Side-chain choices in a minibinder against a HIRAN domain-containing protein

The starting design is a 63-residue minibinder that lays its β-strands against a HIRAN domain-containing protein from Mycobacteriales. Nothing here has been measured: all structures and all effects on binding are computed.

Target sequence, possibly one domain of the full protein: MAHSGLLFRTNAIQTPATVARLIVTRRDPDSTYWAIGFLDKLVDGTFEFAYLQTAVKHPSFVPLIGFSDVRRRYRRAQMFSAFAERVIGAKRADRPQYLASLNLAEDADSWEILTASGGYREGDTIELIALPEIDQADGRTEARFLPHGIRYCTDEASRAISALARDAVLGLQREPDNPVNPAAIRITHRDLHLGYVPDPLIDYVSAVISGGQTRLSVVQANPPETNPHLRLLLRLDGVLRGPSPFDGPQWRTEA

Starting binder sequence: MPKTITLEYDGTTFKVKRSKFKKKKFGSKTLYTAKEKKGDKTTTLSFLEDKSGKVIAKYAKTQ

The two are predicted to dock like this:
């Protein structure tokens, strides 16, 4: 058995690699979501934020508070306050139940909570979505996300969500007849609609479906008194046959 | 099974037991971090492993 040696030979500080990335999205008044930028956690424990080039050009674009320079790559040792304030407080009496509803351990840190909750706040237009993981060697991929539109599901669908077991398999169905978005992909259980794939993930999920090895499963299903946005946490597994949609020019950062 | 991780940074060699690194999962990846003191300086050593145990990133910084 060989010992594993790790050699890092440099006399200069390099830009640290990204450990994890969240897509920062904004909801327009018409309920469409579009990507604004990336929030990254780096290997050295620092955080970065940068706007997408497409976001700066978007008709509804308004810079986030604290990020007024759209051409700057922001970097801080601590999580930016704009995102940190979306994390449940450490002393909240309901914190253990809240973390359990996100499938998180009691010692989850702010990044883990932000990732699982999407940074959800009542009445807010900002949501964070974990960038899907893609294995460069074989194209295997995993994504985790909260469905959109659960607020509008039927009472029967809402009850069905409450009965879903961990690892239960759900369906994905393209909706070319959708009058709002013909690219929409709905989430199904038997005949019931359980919401939609978030807009920023549609191209990715469509590519995974085309790969032919798609499995959508339940990570966490929550009771009906749970805020609709947090009712259901899903995991998508599959294979991408081609390049990641996130390598496309629409995902290039301004900085 | 404990291993010793050898890191060379800024002319200094750090030999640190793998068990001394604190680990944190980020999806399928695991970030390992340790702090090492030499004199009055502290060096943070980090490396990131993928699901197969392959090191895909590393970082060091001395304060």
């Amino acid at each position: 058995m060989a010992h594993s040696g790790l050699l890092f030979r440099t006399n200069a500080i390099q830009t640290p690699a990204t450990v994890a990335r969240l897509i920062v999205t904004r909801r327009d008044p018409d309920s469409t979501y579009w990507a604004i930028g990336f929030l990254d956690k780096l290997v050295d424990g620092t955080f970065e934020f940068a706007y997408l080039q497409t976001a700066v050009k978007h008709p509804s674009f308004v810079p986030l508070i604290g990020f007024s320079d759209v051409r700057r790559r922001y970097r801080r040792a601590q999580m930016f306050s704009a995102f940190a304030e979306r994390v449940i407080g450490a002393k909240r009496a309901d914190r253990p139940q809240y973390l359990a509803s996100l499938n998180l351990a009691e010692d989850a840190d702010s990044w883990e909570i932000l990732t699982a909750s999407g940074g959800y706040r009542e009445g807010d237009t900002i949501e964070l979505i974990a960038l899907p993981e893609i294995d460069q060697a074989d194209g295997r991929t995993e994504a985790r996300f909260l469905p959109h539109g659960i607020r509008y599901c039927t009472d029967e669908a809402s009850r069905a969500i409450s009965a879903l077991a961990r690892d239960a398999v759900l369906g994905l169905q393209r909706e070319p007849d959708n009058p709002v978005n013909p690219a929409a992909i709905r989430i199904t259980h038997r005949d019931l609609h359980l919401g939609y794939v978030p807009d920023p993930l549609i191209d990715y999920v469509s590519a995974v479906i085309s790969g032919g090895q798609t499995r959508l499963s339940v990570v966490q299903a929550n009771p009906p008194e749970t805020n609709p946005h947090l009712r259901l946490l899903l995991r998508l597994d599959g294979v991408l046959r081609g390049p990641s949609p996130f390598d496309g020019p629409q995902w290039r950062t301004e900085a | 099974m404990p291993k010793t991780i050898t890191l060379e940074y800024d002319g200094t060699t750090f030999k640190v037991k793998r068990s001394k690194f604190k680990k944190k999962k980020f999806g399928s990846k695991t970030l390992y971090t340790a702090k090492e003191k030499k004199g009055d300086k502290t060096t943070t050593l980090s490396f990131l492993e993928d699901k197969s145990g392959k090191v895909i990133a590393k970082y060091a910084k001395t304060q």

The binder sits on two main patches. Its I5, L7, Y9, F47, V55, K58 and A60 gather around L6 and F8 near the target's N-terminus, and its E8 pairs with target R9. At the other patch, binder F26 lies against target V19, A20, K41 and W111, while binder L31 and L48 also cover V19. Around these, binder K24 forms salt bridges with target D109 and E112, binder S28 hydrogen-bonds to target E133, and binder Y59 rests on target P16, V43 and D44.

Each step makes one or more mutations in the template, the best binder so far, and compares the variant with it.

1. With K3R, the binder is expected to bind about as tightly as before. The lysine, in a loop, only grazes target A2, and the arginine finds no lasting partner. The exchange keeps the positive charge at a position that seems to contribute little. The starting design remains the template.

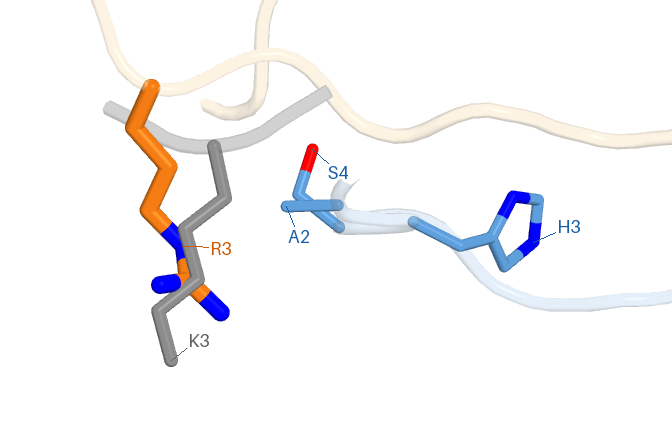
K3R beside target A2, H3 and S4, with the old side chain in gray, the new one in orange and target residues in blue. Dashes in these pictures mark polar contacts in a single prediction; some don't hold up in repeat predictions, and the text doesn't count them.

2. For G27N with L31M, the prediction is weaker binding, and the pair is dropped. In the template, loop residue G27 brushes target E133, and L31 in strand 4 lies on target V19 and V43. The variant cannot be placed reliably, so its contacts are unknown. The loop may need glycine's flexibility, or methionine may fit the valines less well, but the two effects cannot be separated.

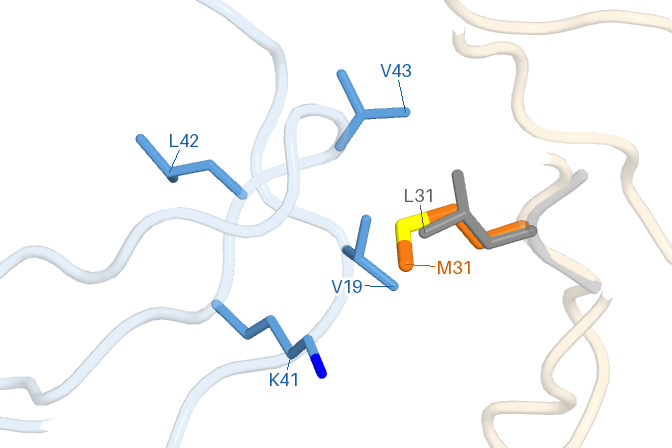
L31M with target V19, K41, L42 and V43.

3. The E8I variant is compared with the template, and its predicted binding is judged about equivalent. Isoleucine in strand 1 gives up the salt bridge to target R9 and only skims that residue and target F8. Binder L7 also leaves target L6. The salt bridge therefore appears dispensable, as exposed ion pairs often are. The template is unchanged.

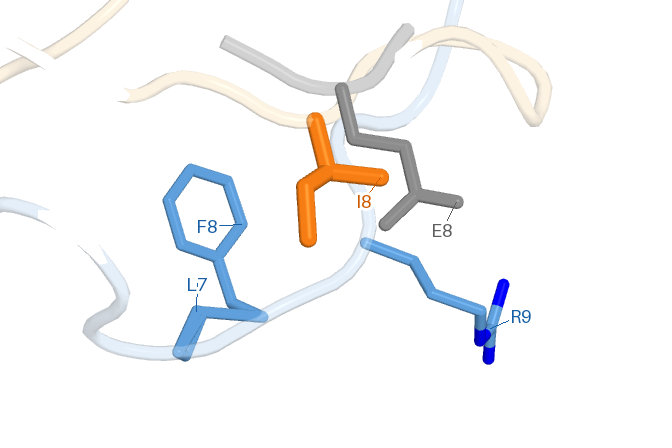
E8I with target L7, F8 and R9.

4. With E8K, binding is expected to stay about the same. Reversing the charge removes the salt bridge to target R9, and the lysine's backbone instead hydrogen-bonds to that of target L6. Such a bond needs no particular side chain, and the result again suggests a tolerant position. The template keeps E8.

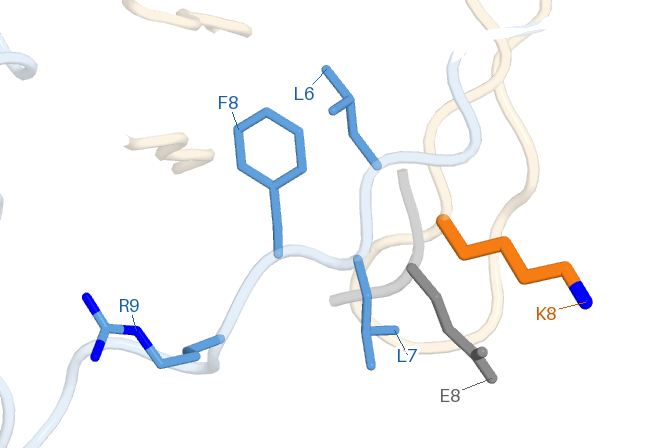
E8K with target L6, L7, F8 and R9.

5. For G11T, the prediction is essentially unchanged binding. Neither glycine nor threonine at this loop position keeps contact with the target. Binder E8 gains some packing against target L7, to no evident benefit, and the mutation is not kept.

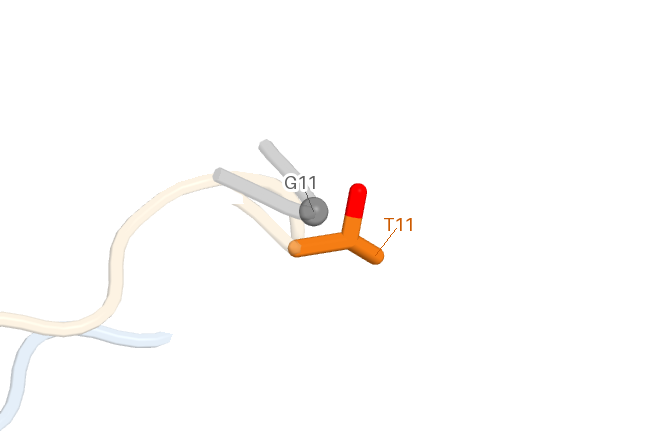
G11T, with no target residue near enough to be drawn.

6. Set against the template, the K29W variant is predicted to bind far worse. K29, in strand 4, makes only glancing contact with target V19, and the variant has no dependable placement. A light contact does not guarantee spare room: the bulky indole may crowd this edge of the interface, or the lost charge may matter. Lysine stays.

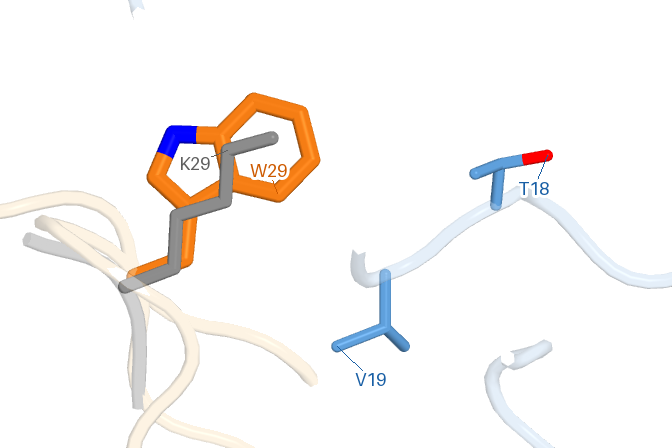
K29W with target T18 and V19, the variant laid onto the earlier design's pose.

7. With F26W and F47I, the binder is expected to bind much less tightly. In the template, F26 in strand 3 fits against target V19, A20, K41 and W111, and F47 in strand 5 touches target L6. How the variant sits is uncertain. Tryptophan may be too large for its site, or isoleucine may fill the other ring's space poorly. Neither mutation can be blamed alone, and both are discarded.

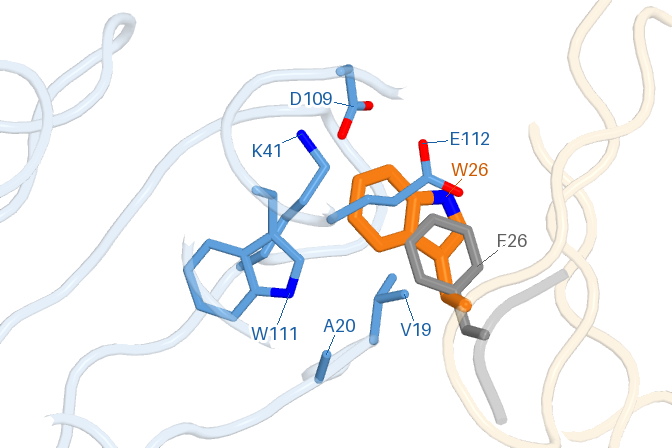
F26W with target V19, A20, K41, D109, W111 and E112.

8. For K58R, computed binding is about level with the template. Lysine in strand 6 lies along target L6 and F8 and hydrogen-bonds to the backbone of target L7. Arginine retains only the F8 contact, which suggests that the other two add little. K58 is retained.

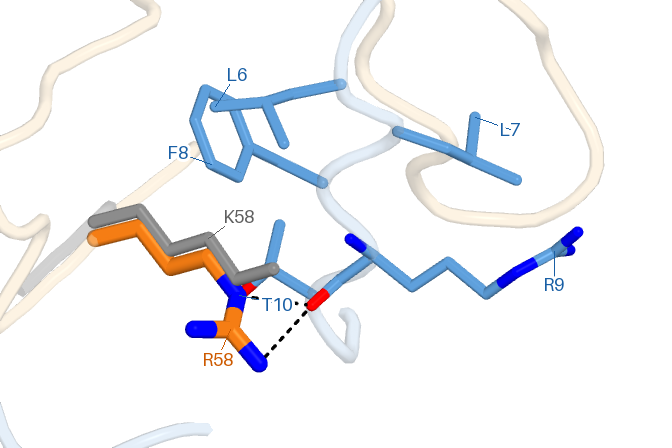
K58R with target L6, L7, F8, R9 and T10.

9. The F26Y variant is weighed against the template, and its predicted binding is judged better. Tyrosine keeps the ring against target V19, K41 and W111, exchanges target A20 for E112, and adds a hydrogen bond to target D109. Elsewhere, binder Y9 gains target A12, while binder I5, L7 and F47 all release target L6. The likely advantage is that tyrosine preserves the aromatic fit while offering a hydroxyl to the site's acidic rim. This variant becomes the template.

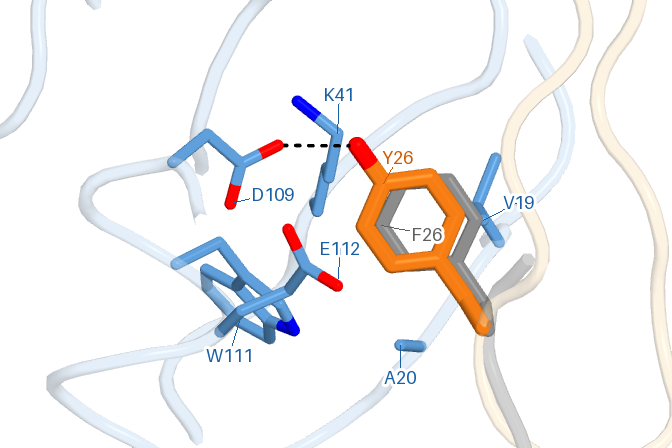
F26Y with target V19, A20, K41, D109, W111 and E112.

10. With E8R and F47Y, the binder is expected to bind more tightly. Beforehand, E8 pairs with target R9 and F47 now rests on target F8, but neither replacement holds a steady contact. Binder S46 gains a hydrogen bond to the backbone of target V43, while binder Y9 and Y59 lose target A12 and P16, respectively. These contacts do not clearly explain the gain or assign it to either mutation. Both are carried forward.

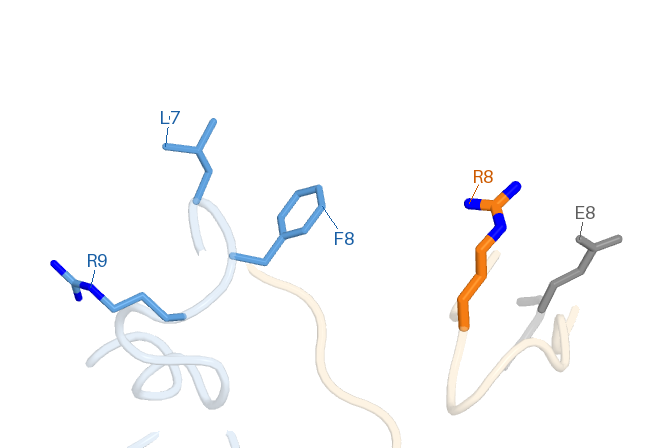
E8R with target L7, F8 and R9.

11. For L45F, the prediction is improved binding. This strand 5 position has no stable contact with the target before or after, and the only other difference is that binder Y59 loses target V43. The interface offers no explanation, though the larger ring might brace the binder's own fold. F45 joins the template.

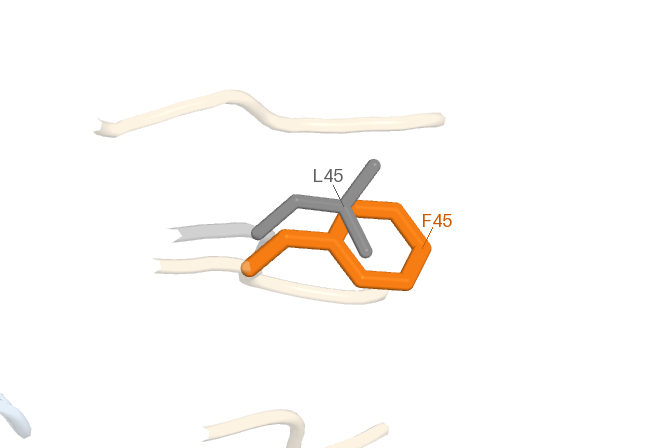
L45F, with no target residue close enough to appear.

12. Compared with the template, the L48F variant is predicted to bind far worse. Both side chains reach from strand 5 to target V19, but with phenylalanine the binder shifts. Its Y26 loses both packing and hydrogen bonding with target D109 and bonds to target K41 instead, while its K24 gains packing on D109. The extra bulk probably pushes the neighboring interface out of register. L48 stays.

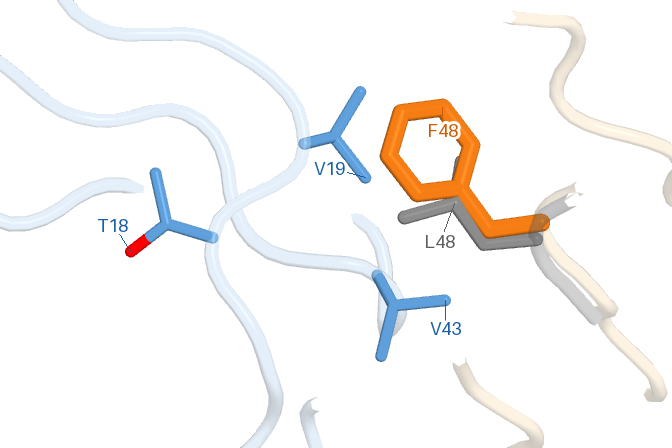
L48F with target T18, V19 and V43.

13. With I5V and R8T, the binder is expected to bind less tightly. Neither strand 1 position engages the target in the template. In the variant, V5 meets target L6, and T8 touches target L7 and forms backbone hydrogen bonds with target L6 and F8. Binder T6 pairs with the backbone of target S4 and L6, and binder L7 regains target L6. However, the binder moves, and its Y26 no longer presses on target D109. Closer pairing with the N-terminal segment may come at the expense of the fit around Y26. Neither mutation is kept.

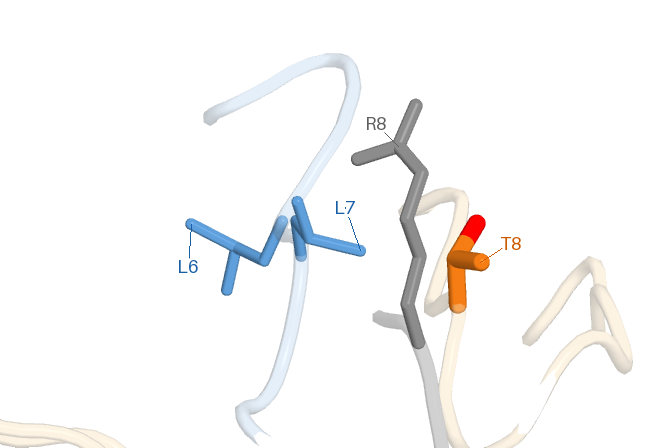
R8T with target L6 and L7, the old binder laid onto the new pose.

14. For Y59K, modelled binding is weakened. Lysine in strand 6 lies against target D44, as tyrosine does, but forms no salt bridge despite the opposite charges. The binder changes position, and its S46 gains packing on target V43. The broad, rigid ring may seat this edge better than a flexible chain can. The template keeps Y59.

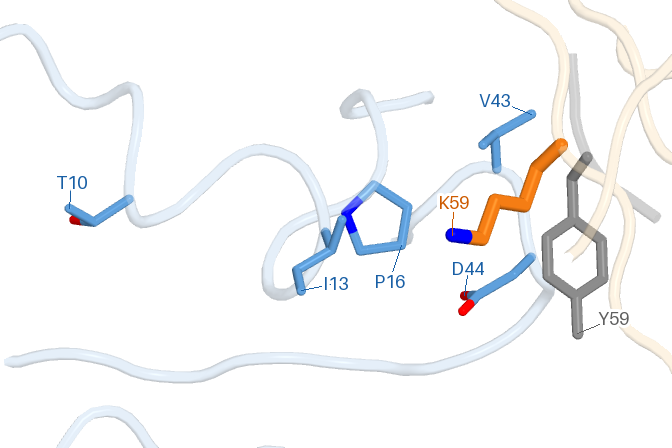
Y59K with target T10, I13, P16, V43 and D44.

15. The K51M variant is set against the template, and its predicted binding is judged worse. The loop lysine forms a salt bridge with target D135, whereas methionine lies across target E133, D135 and R140. The binder shifts, losing the salt bridge from its K24 to target D109 and the hydrogen bond from its S46 to target V43. Nonpolar contact seems a poor substitute for charge pairing on so polar a surface. K51 is retained.

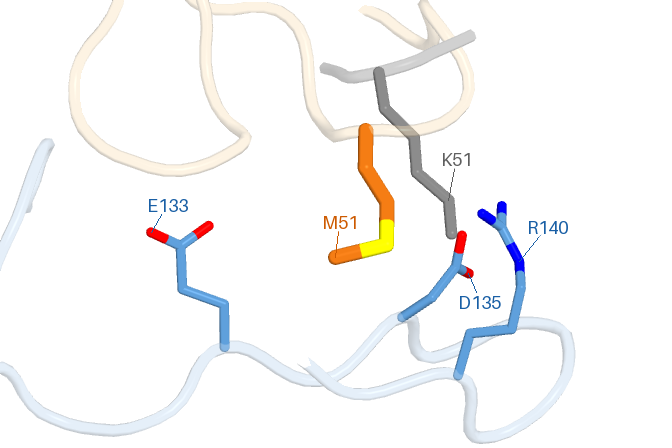
K51M with target E133, D135 and R140.

The best design in the series is the template from step 11, which carries E8R, F26Y, L45F and F47Y. It is predicted to bind far better than the starting design, and its interface is modelled with confidence.

Final binder sequence: MPKTITLRYDGTTFKVKRSKFKKKKYGSKTLYTAKEKKGDKTTTFSYLEDKSGKVIAKYAKTQ

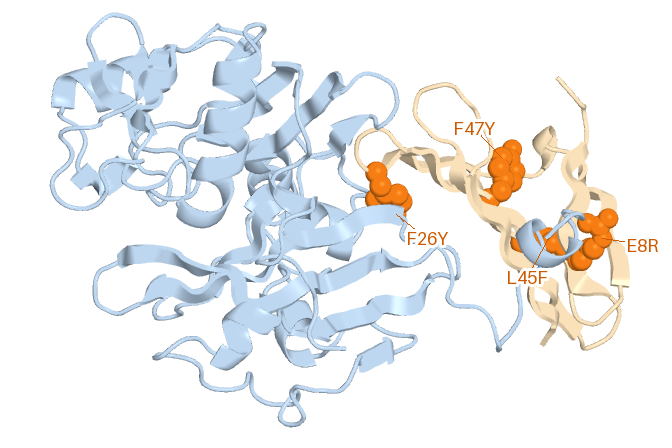
The whole final complex, with the target in pale blue, the binder in pale orange and the side chains that differ from the start as orange spheres.

Against this target, the predictions favor a closely fitted hydrophobic center with polar partners around it. Binder position 26 is best served by tyrosine, with its ring against target V19, K41 and W111 and a hydrogen bond to target D109. Leucines at binder positions 31 and 48 cover target V19. Lysines at 24 and 51 suit the target's acidic D109, E112 and D135, and tyrosine is preferred to lysine at 59, beside target D44. Binder S28, K29 and S46 add hydrogen bonds to target E133, T18 and V43, respectively, and binder K58 covers target F8. The predictions also favor binder F45, and R8 together with Y47, although none holds a steady target contact.

They disfavor larger aromatic side chains near target V19, most clearly at binder positions 29 and 48, and a nonpolar replacement for the lysine at 51. Extra contacts with the target's N-terminal segment bring no predicted advantage in this series, so the priority is to preserve the fit around binder Y26.